# Fitting a minibinder to a DNA polymerase beta-like domain

How can a small helical protein cover a patch of exposed hydrophobic side chains while also accommodating the charges and backbone groups around it? That is the problem at this site on a DNA polymerase beta-like N-terminal domain-containing protein from an Anaerolineae bacterium.

Target sequence: MNNRDVAQLFSDVADMLSIRGDNVHRVLAYRRAAEAVETLGRDIKQVYAEGTLTDIPGIGQTLAEKIEEMLTTGKLEFYERLAVEIPPSLVELLKVEGLGPKRDEAGV

Starting minibinder, 77 residues: PSLSREEKVERMISSLKESFKNGEPPLKEFVEMGKNMSKEDLKRVIIEVYLSEDDPEKKEYMLIFFKDLLKEIKKAQ

The two are predicted to dock like this:
């Protein structure tokens, strides 16, 4: 998985959490993580190999462990369980009809 | 009043669940129920009805129905 794949997967998690009605701070954490990886300017695999994932702004220990899982296994179990409950086809339906999750749900 | 809106949302949810149990929901009638609802209320209706079903084939049919429903509501607004 490259930076784009990791960023997309975090964005998809944020969308699914938002549709499920999860805590807005949790949703925002995944949206900010997606942006941080997308705009990193370095190969995320190199950052992982250096052991400096948590130096990325917005990437704490929990999110760093998720990035490690994605890079080493090519999947994220947390995403797979969310996708059973909130499938990508439901996310797509809501986005196409203008009912999708709002961006930047920080509330300010 | 906000209670009246909540009651309308719950009635649409209940009616859709019952219609899916008995066959195909009557599209025109649910367009009438939904055309005066906010996007947030429609989102809630769709999510609650969809998540109430466990059969993957029925869930796929629900998505097709909801796509048509939202399309027709948009035309009526």
């Amino acid at each position: 998985m490259n930076n784009r794949d990791v960023a997309q997967l975090f964005s998809d998690v944020a969308d699914m959490l938002s549709i499920r009605g999860d805590n807005v701070h949790r949703v925002l954490a995944y949206r900010r993580a997606a942006e941080a990886v997308e705009t990193l300017g370095r190969d995320i695999k190199q950052v992982y190999a250096e052991g400096t994932l948590t130096d990325i702004p917005g990437i704490g220990q929990t999110l760093a462990e998720k990035i490690e899982e994605m890079l080493t296994t090519g999947k994220l179990e947390f995403y797979e369980r969310l996708a059973v409950e909130i499938p990508p086809s439901l996310v797509e339906l809501l986005k196409v009809e203008g009912l999708g999750p709002k961006r930047d749900e920080a509330g300010v | 009043p906000s209670l009246s809106r909540e009651e309308k949302v719950e009635r649409m949810i209940s009616s859709l669940k019952e219609s899916f149990k008995n066959g195909e929901p009557p599209l025109k009638e649910f367009v009438e129920m939904g055309k005066n609802m906010s996007k947030e209320d429609l989102k809630r209706v769709i999510i609650e009805v969809y998540l109430s079903e466990d059969d993957p084939e029925k869930k796929e049919y629900m998505l097709i129905f909801f796509k048509d429903l939202l399309k027709e509501i948009k035309k009526a607004q």

Target helices present I19, L90, L93 and L94 alongside polar S18, E85, S89 and E97. Target loops add I86, P87 and the stretch from G98 to K102. The binder faces this surface with helices 3 and 4.

Every structure and binding outcome described here comes from computation, not measurement. Each candidate adds mutations to the reference, the best binder so far, and is compared with it.

## 1. I46->P

What does proline do at this position in helix 3?

Result: Predicted affinity decreases, and the starting design remains the reference. Binder I46 grazes target L90, L94 and L99, whereas proline grazes only L94. Lacking a backbone NH, proline may also disturb the helix.

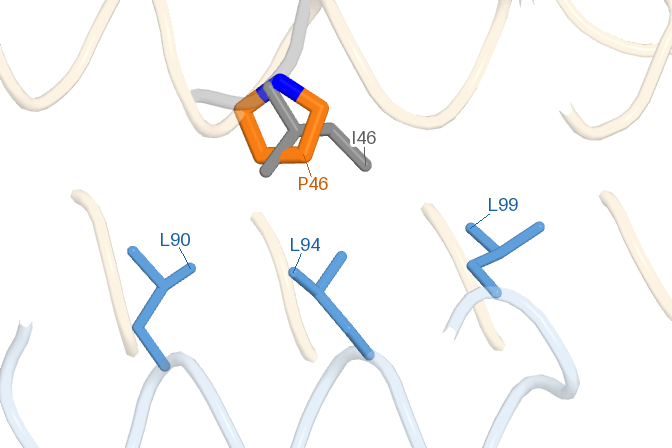
I46->P near target L90, L94 and L99, with the old side chain gray, the new one orange and target residues blue. These views use one predicted model apiece and draw its polar contacts as dashes; the text counts only contacts that most of the models share.

## 2. E18->A/K43->R/D55->N

What follows from removing two acids and exchanging lysine for arginine?

Result: The candidate is predicted to bind more tightly and becomes the reference. Binder K43 only brushes target L99 and P101, but R43 lies against L99 and hydrogen-bonds to its backbone. Arginine's donor-rich tip plausibly suits this loop. Binder positions 18 and 55 make no consistent target contact, although they could contribute indirectly.

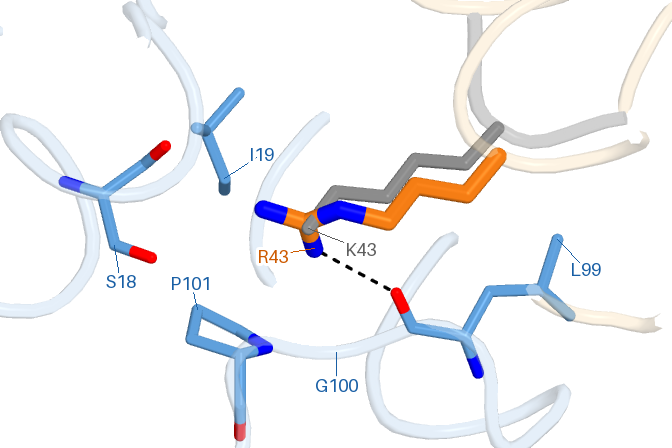
K43->R with target S18, I19, L99, G100 and P101.

## 3. E40->W

How does a large aromatic ring fare in place of this helix 3 glutamate?

Result: The mutation is predicted to boost binding and is carried forward. Binder E40 has no stable partner on the target, while W40 covers target G100, P101 and K102, probably because a flat ring fits well against glycine and proline. Binder R43 also gains a hydrogen bond to target S18.

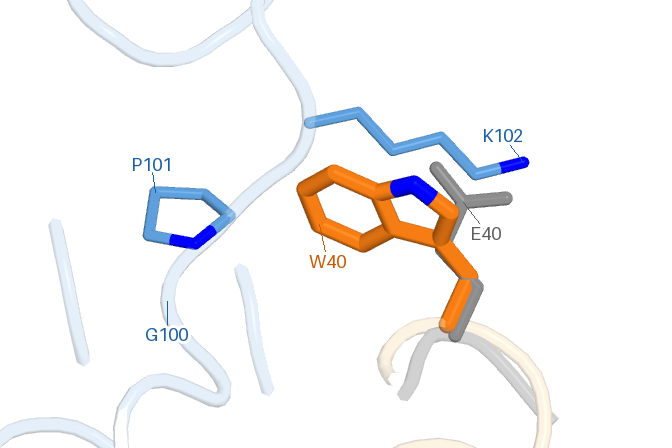
E40->W beside target G100, P101 and K102.

## 4. L42->Y/I46->Y

What happens when two aliphatic residues of helix 3 become tyrosines?

Result: Predicted affinity decreases sharply, so the reference stands. Binder L42 rests on target L99, and I46 lightly meets target L90, L94 and L99. The tyrosines may be too bulky, but the candidate yields no reliable bound structure to inspect.

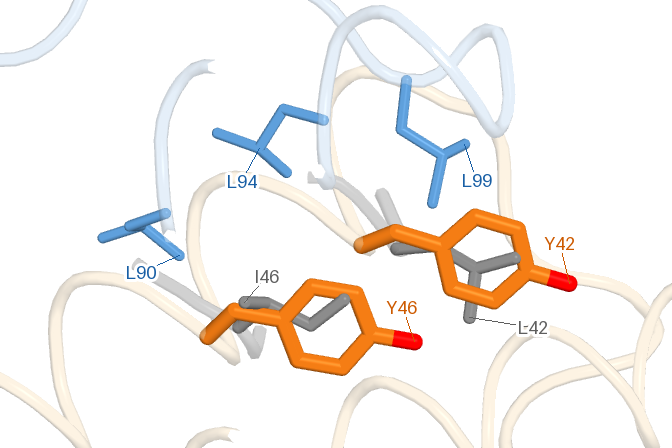
L42->Y/I46->Y with target L90, L94 and L99.

## 5. R43->K/Y50->D/L63->I

How does restoring lysine combine with a new aspartate and isoleucine?

Result: The predicted loss is large, and nothing is kept. In the reference, binder R43 hydrogen-bonds to target S18 and L99, while binder Y50 and L63 meet target L90. The candidate's placement is uncertain; losing arginine's bonds or putting charge against leucine could each be costly.

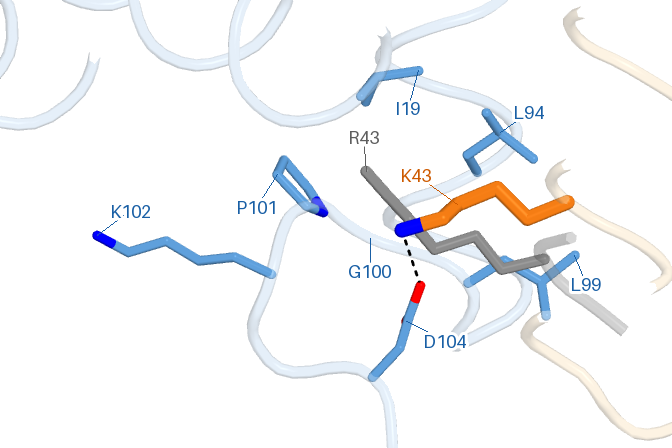
R43->K with target I19, L94, L99 to K102, and D104.

## 6. I46->L/K71->R

Do two conservative exchanges make a difference?

Result: Predicted affinity is essentially unchanged, and the reference stays. Binder L46 retains only the light contact with target L99, while R71 turns a glancing contact with target E97 into a salt bridge. The effects may cancel, or both may be small.

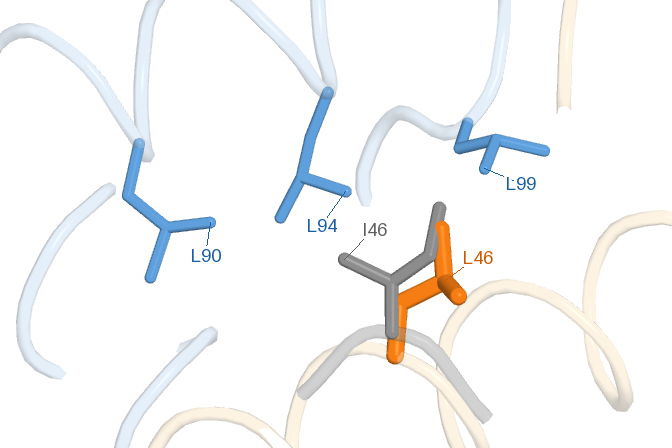
I46->L near target L90, L94 and L99.

## 7. L42->I/L63->R/K67->M

What if helix 4's positive charge moves by one turn while position 42 becomes isoleucine?

Result: The combination is computed to be strongly unfavorable and is dropped. Binder position 42 loses target L99, R63 trades target L90 for S89 and L93, and M67 keeps lysine's contact with L93. Binder W40 loses target P101, and R43 its bond to target S18. New contacts from binder K39 and Y50 apparently do not compensate. Charge among the target's leucines is one possible cause.

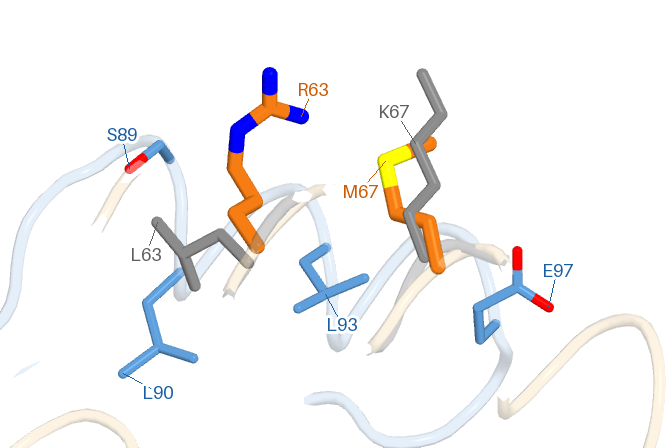
L63->R/K67->M with target S89, L90, L93 and E97.

## 8. K39->S/R43->Y/I46->P

How does helix 3 respond to serine, tyrosine and proline on successive turns?

Result: This candidate is predicted to bind much more weakly and is set aside. Its contacts cannot be assigned reliably. Binder K39 only skims target G98 and L99 in the reference, so likelier causes are the removal of R43's hydrogen bonds and the proline already seen in candidate 1.

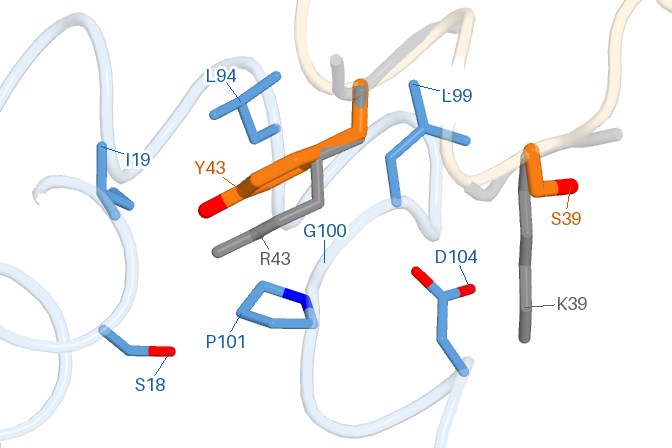
K39->S/R43->Y with target residues including S18, L99, G100 and P101.

## 9. L42->Y/L51->D/L63->F

What comes of replacing three leucines with two aromatics and an acid?

Result: Predicted affinity decreases greatly, leaving the reference in place. Binder L42 and L63 sit against target L99 and L90, respectively, and L51 grazes target E85 and I86. Aspartate might repel E85 and the rings might crowd the interface, but no dependable complex emerges to check this.

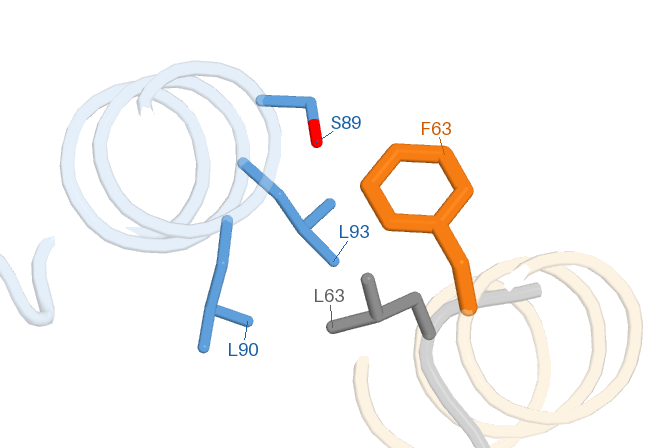
L63->F beside target S89, L90 and L93.

## 10. Y50->L/L51->R/L70->K

What if tyrosine becomes leucine while two leucines become basic?

Result: The mutations are predicted to diminish binding severely and are not retained. In the reference, binder Y50 meets target P87 and L90, L51 lies near target I86, and L70 spans target L93, E97 and L99. The new arrangement is unresolved, though charge at hydrophobic contacts is a reasonable suspect.

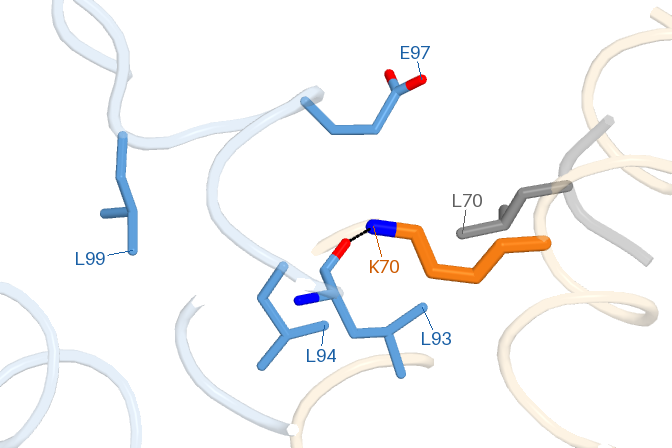
L70->K with target L93, L94, E97 and L99.

## 11. I46->M/K71->R/K74->Q

How does methionine in helix 3 combine with two lysine replacements in helix 4?

Result: A large predicted loss leaves the reference unchanged, and the candidate has no trustworthy binding geometry. Since candidate 6 tolerates R71, suspicion falls on removing binder K74's salt bridge to target E97, or on placing the longer M46 near target L90, L94 and L99.

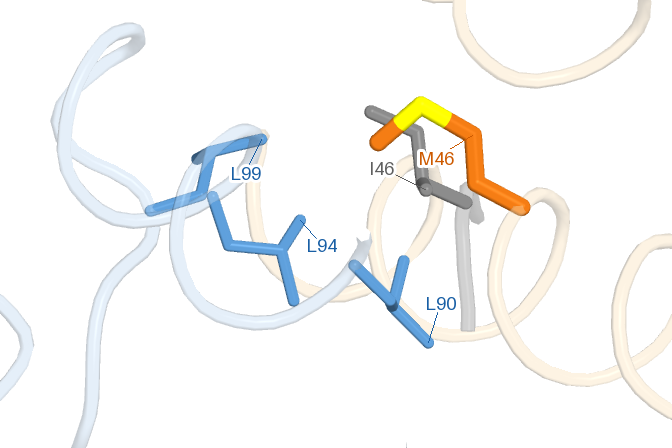
I46->M near target L90, L94 and L99.

## 12. S14->A/Y50->L

What does leucine at position 50 do when paired with alanine in helix 1?

Result: Predicted affinity increases, making this the reference. Binder L50 keeps tyrosine's contacts with target P87 and L90, and binder K59 now reaches P87. Position 14 has no lasting target contact before or after, though alanine may stabilize its helix. The ring appears dispensable, which points to the charged mutations as candidate 10's problem.

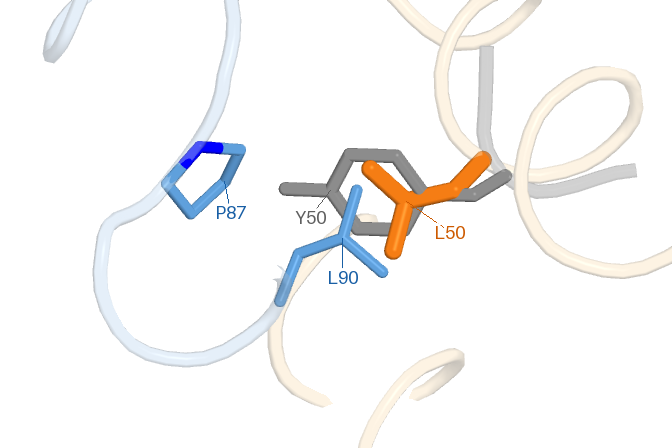
Y50->L beside target P87 and L90.

## 13. K39->R/W40->D/I47->V

What is the net effect of arginine, aspartate and valine in helix 3?

Result: The candidate is predicted to bind more weakly and is not adopted. Binder R39 gains a hydrogen bond to the backbone of target E97 and firmer contact with L99. However, D40 gives up target P101 and K102, V47 keeps target I19 but loses L94, and binder R43 loses target S18, G100 and P101. These losses seem to outweigh the additions.

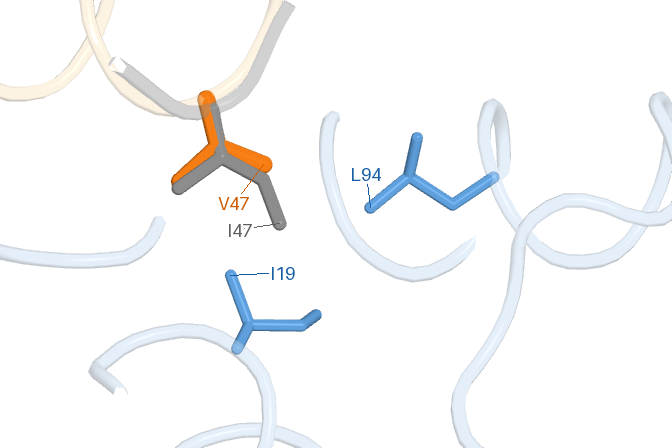
I47->V with target I19 and L94.

## 14. K39->R/I46->T/L63->F

How does the same arginine fare alongside threonine and phenylalanine?

Result: This set is computed to be highly unfavorable, so the reference holds. Binder K39 and I46 touch the target only lightly, while L63 meets target S89 and L90. Polar threonine among leucines or an oversized phenylalanine could be responsible, but the candidate cannot be placed with confidence.

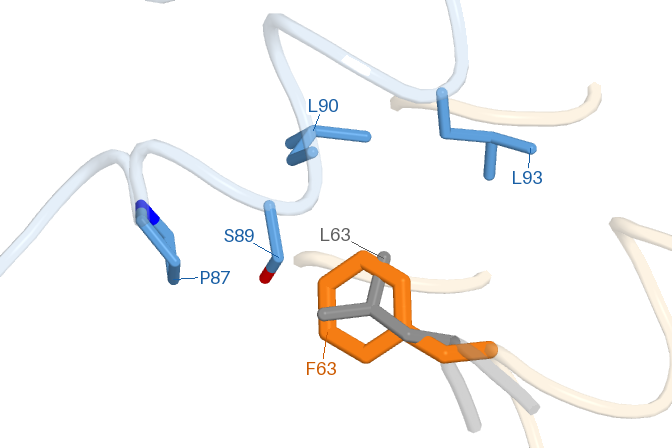
L63->F with target P87, S89, L90 and L93.

## 15. K21->E/W40->E

What happens with glutamate at positions 21 and 40?

Result: Predicted affinity decreases, and neither mutation is kept. Binder E40 forms a salt bridge with target K102, but both position 40 and R43 lose target P101. Binder position 21 has no steady partner on the target either way. Together with candidate 3, this suggests that covering the loop matters more than pairing charges.

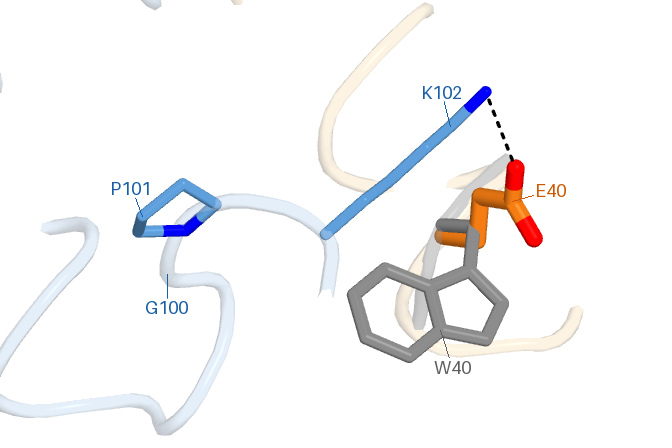
W40->E beside target G100, P101 and K102.

## 16. L50->V/L51->M/L63->V

What follows when three leucines become two valines and a methionine?

Result: There is a predicted gain, and the candidate becomes the reference. Binder V50 releases target P87 but keeps L90. M51 settles against target I19, E85 and I86, which leucine only brushes, and V63 adds target L93 to S89 and L90. The shorter valines may let the helices sit closer, although no mutation is tested alone.

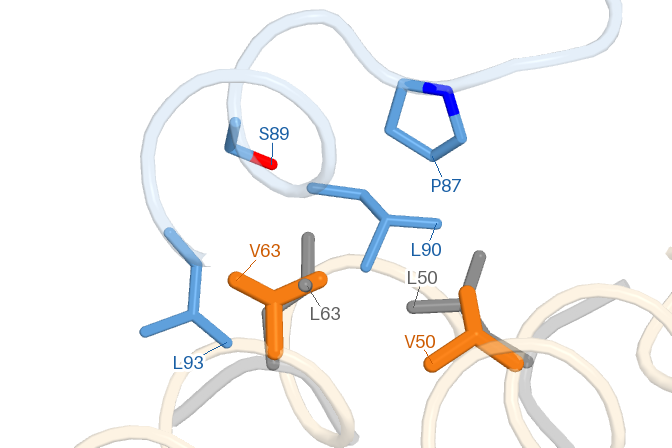
L50->V/L63->V with target P87, S89, L90 and L93.

## What this target wants

Candidate 16 is the best design overall: PSLSREEKVERMIASLKASFKNGEPPLKEFVEMGKNMSKWDLRRVIIEVVMSEDNPEKKEYMVIFFKDLLKEIKKAQ

It carries S14->A/E18->A/E40->W/K43->R/Y50->V/L51->M/D55->N/L63->V and is predicted to bind far more tightly than the starting design, through a confidently modelled interface.

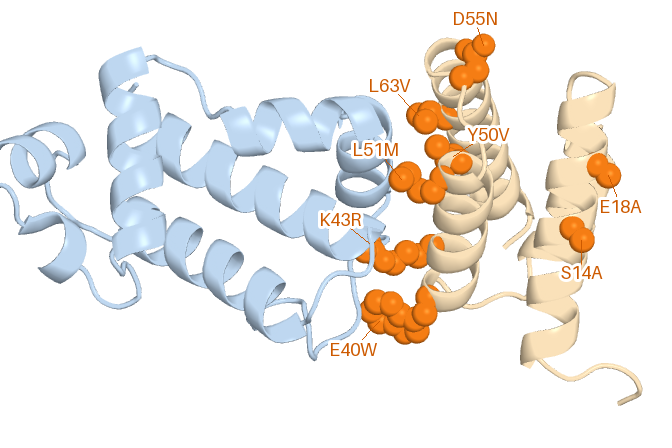
The final complex, with the target pale blue, the binder pale orange and side chains that differ from the start as orange spheres.

At the target's loop, the predictions favor tryptophan at binder position 40, which finishes against target K102 and is the only gain isolated by a single mutation. Beside it they favor binder R43, which lies along target L99 to P101 and hydrogen-bonds to S18 and the L99 backbone.

Across the hydrophobic patch, they favor nonpolar side chains of modest size. Binder I46 and I47 meet target L94, binder V50 and V63 share target L90, binder M51 reaches target I19 and I86, and binder L70 covers target L93 and L99. Polar residues complete the rim: binder K59 and K67 lean on target P87 and L93, binder E60 hydrogen-bonds to target S89, and binder K74 pairs with target E97.

The predictions disfavor proline at binder position 46 and acids at 40. They also argue against charges at 50, 51, 63 and 70 and aromatic rings at 42, 46 and 63, although those lessons are less certain because each comes from combined mutations.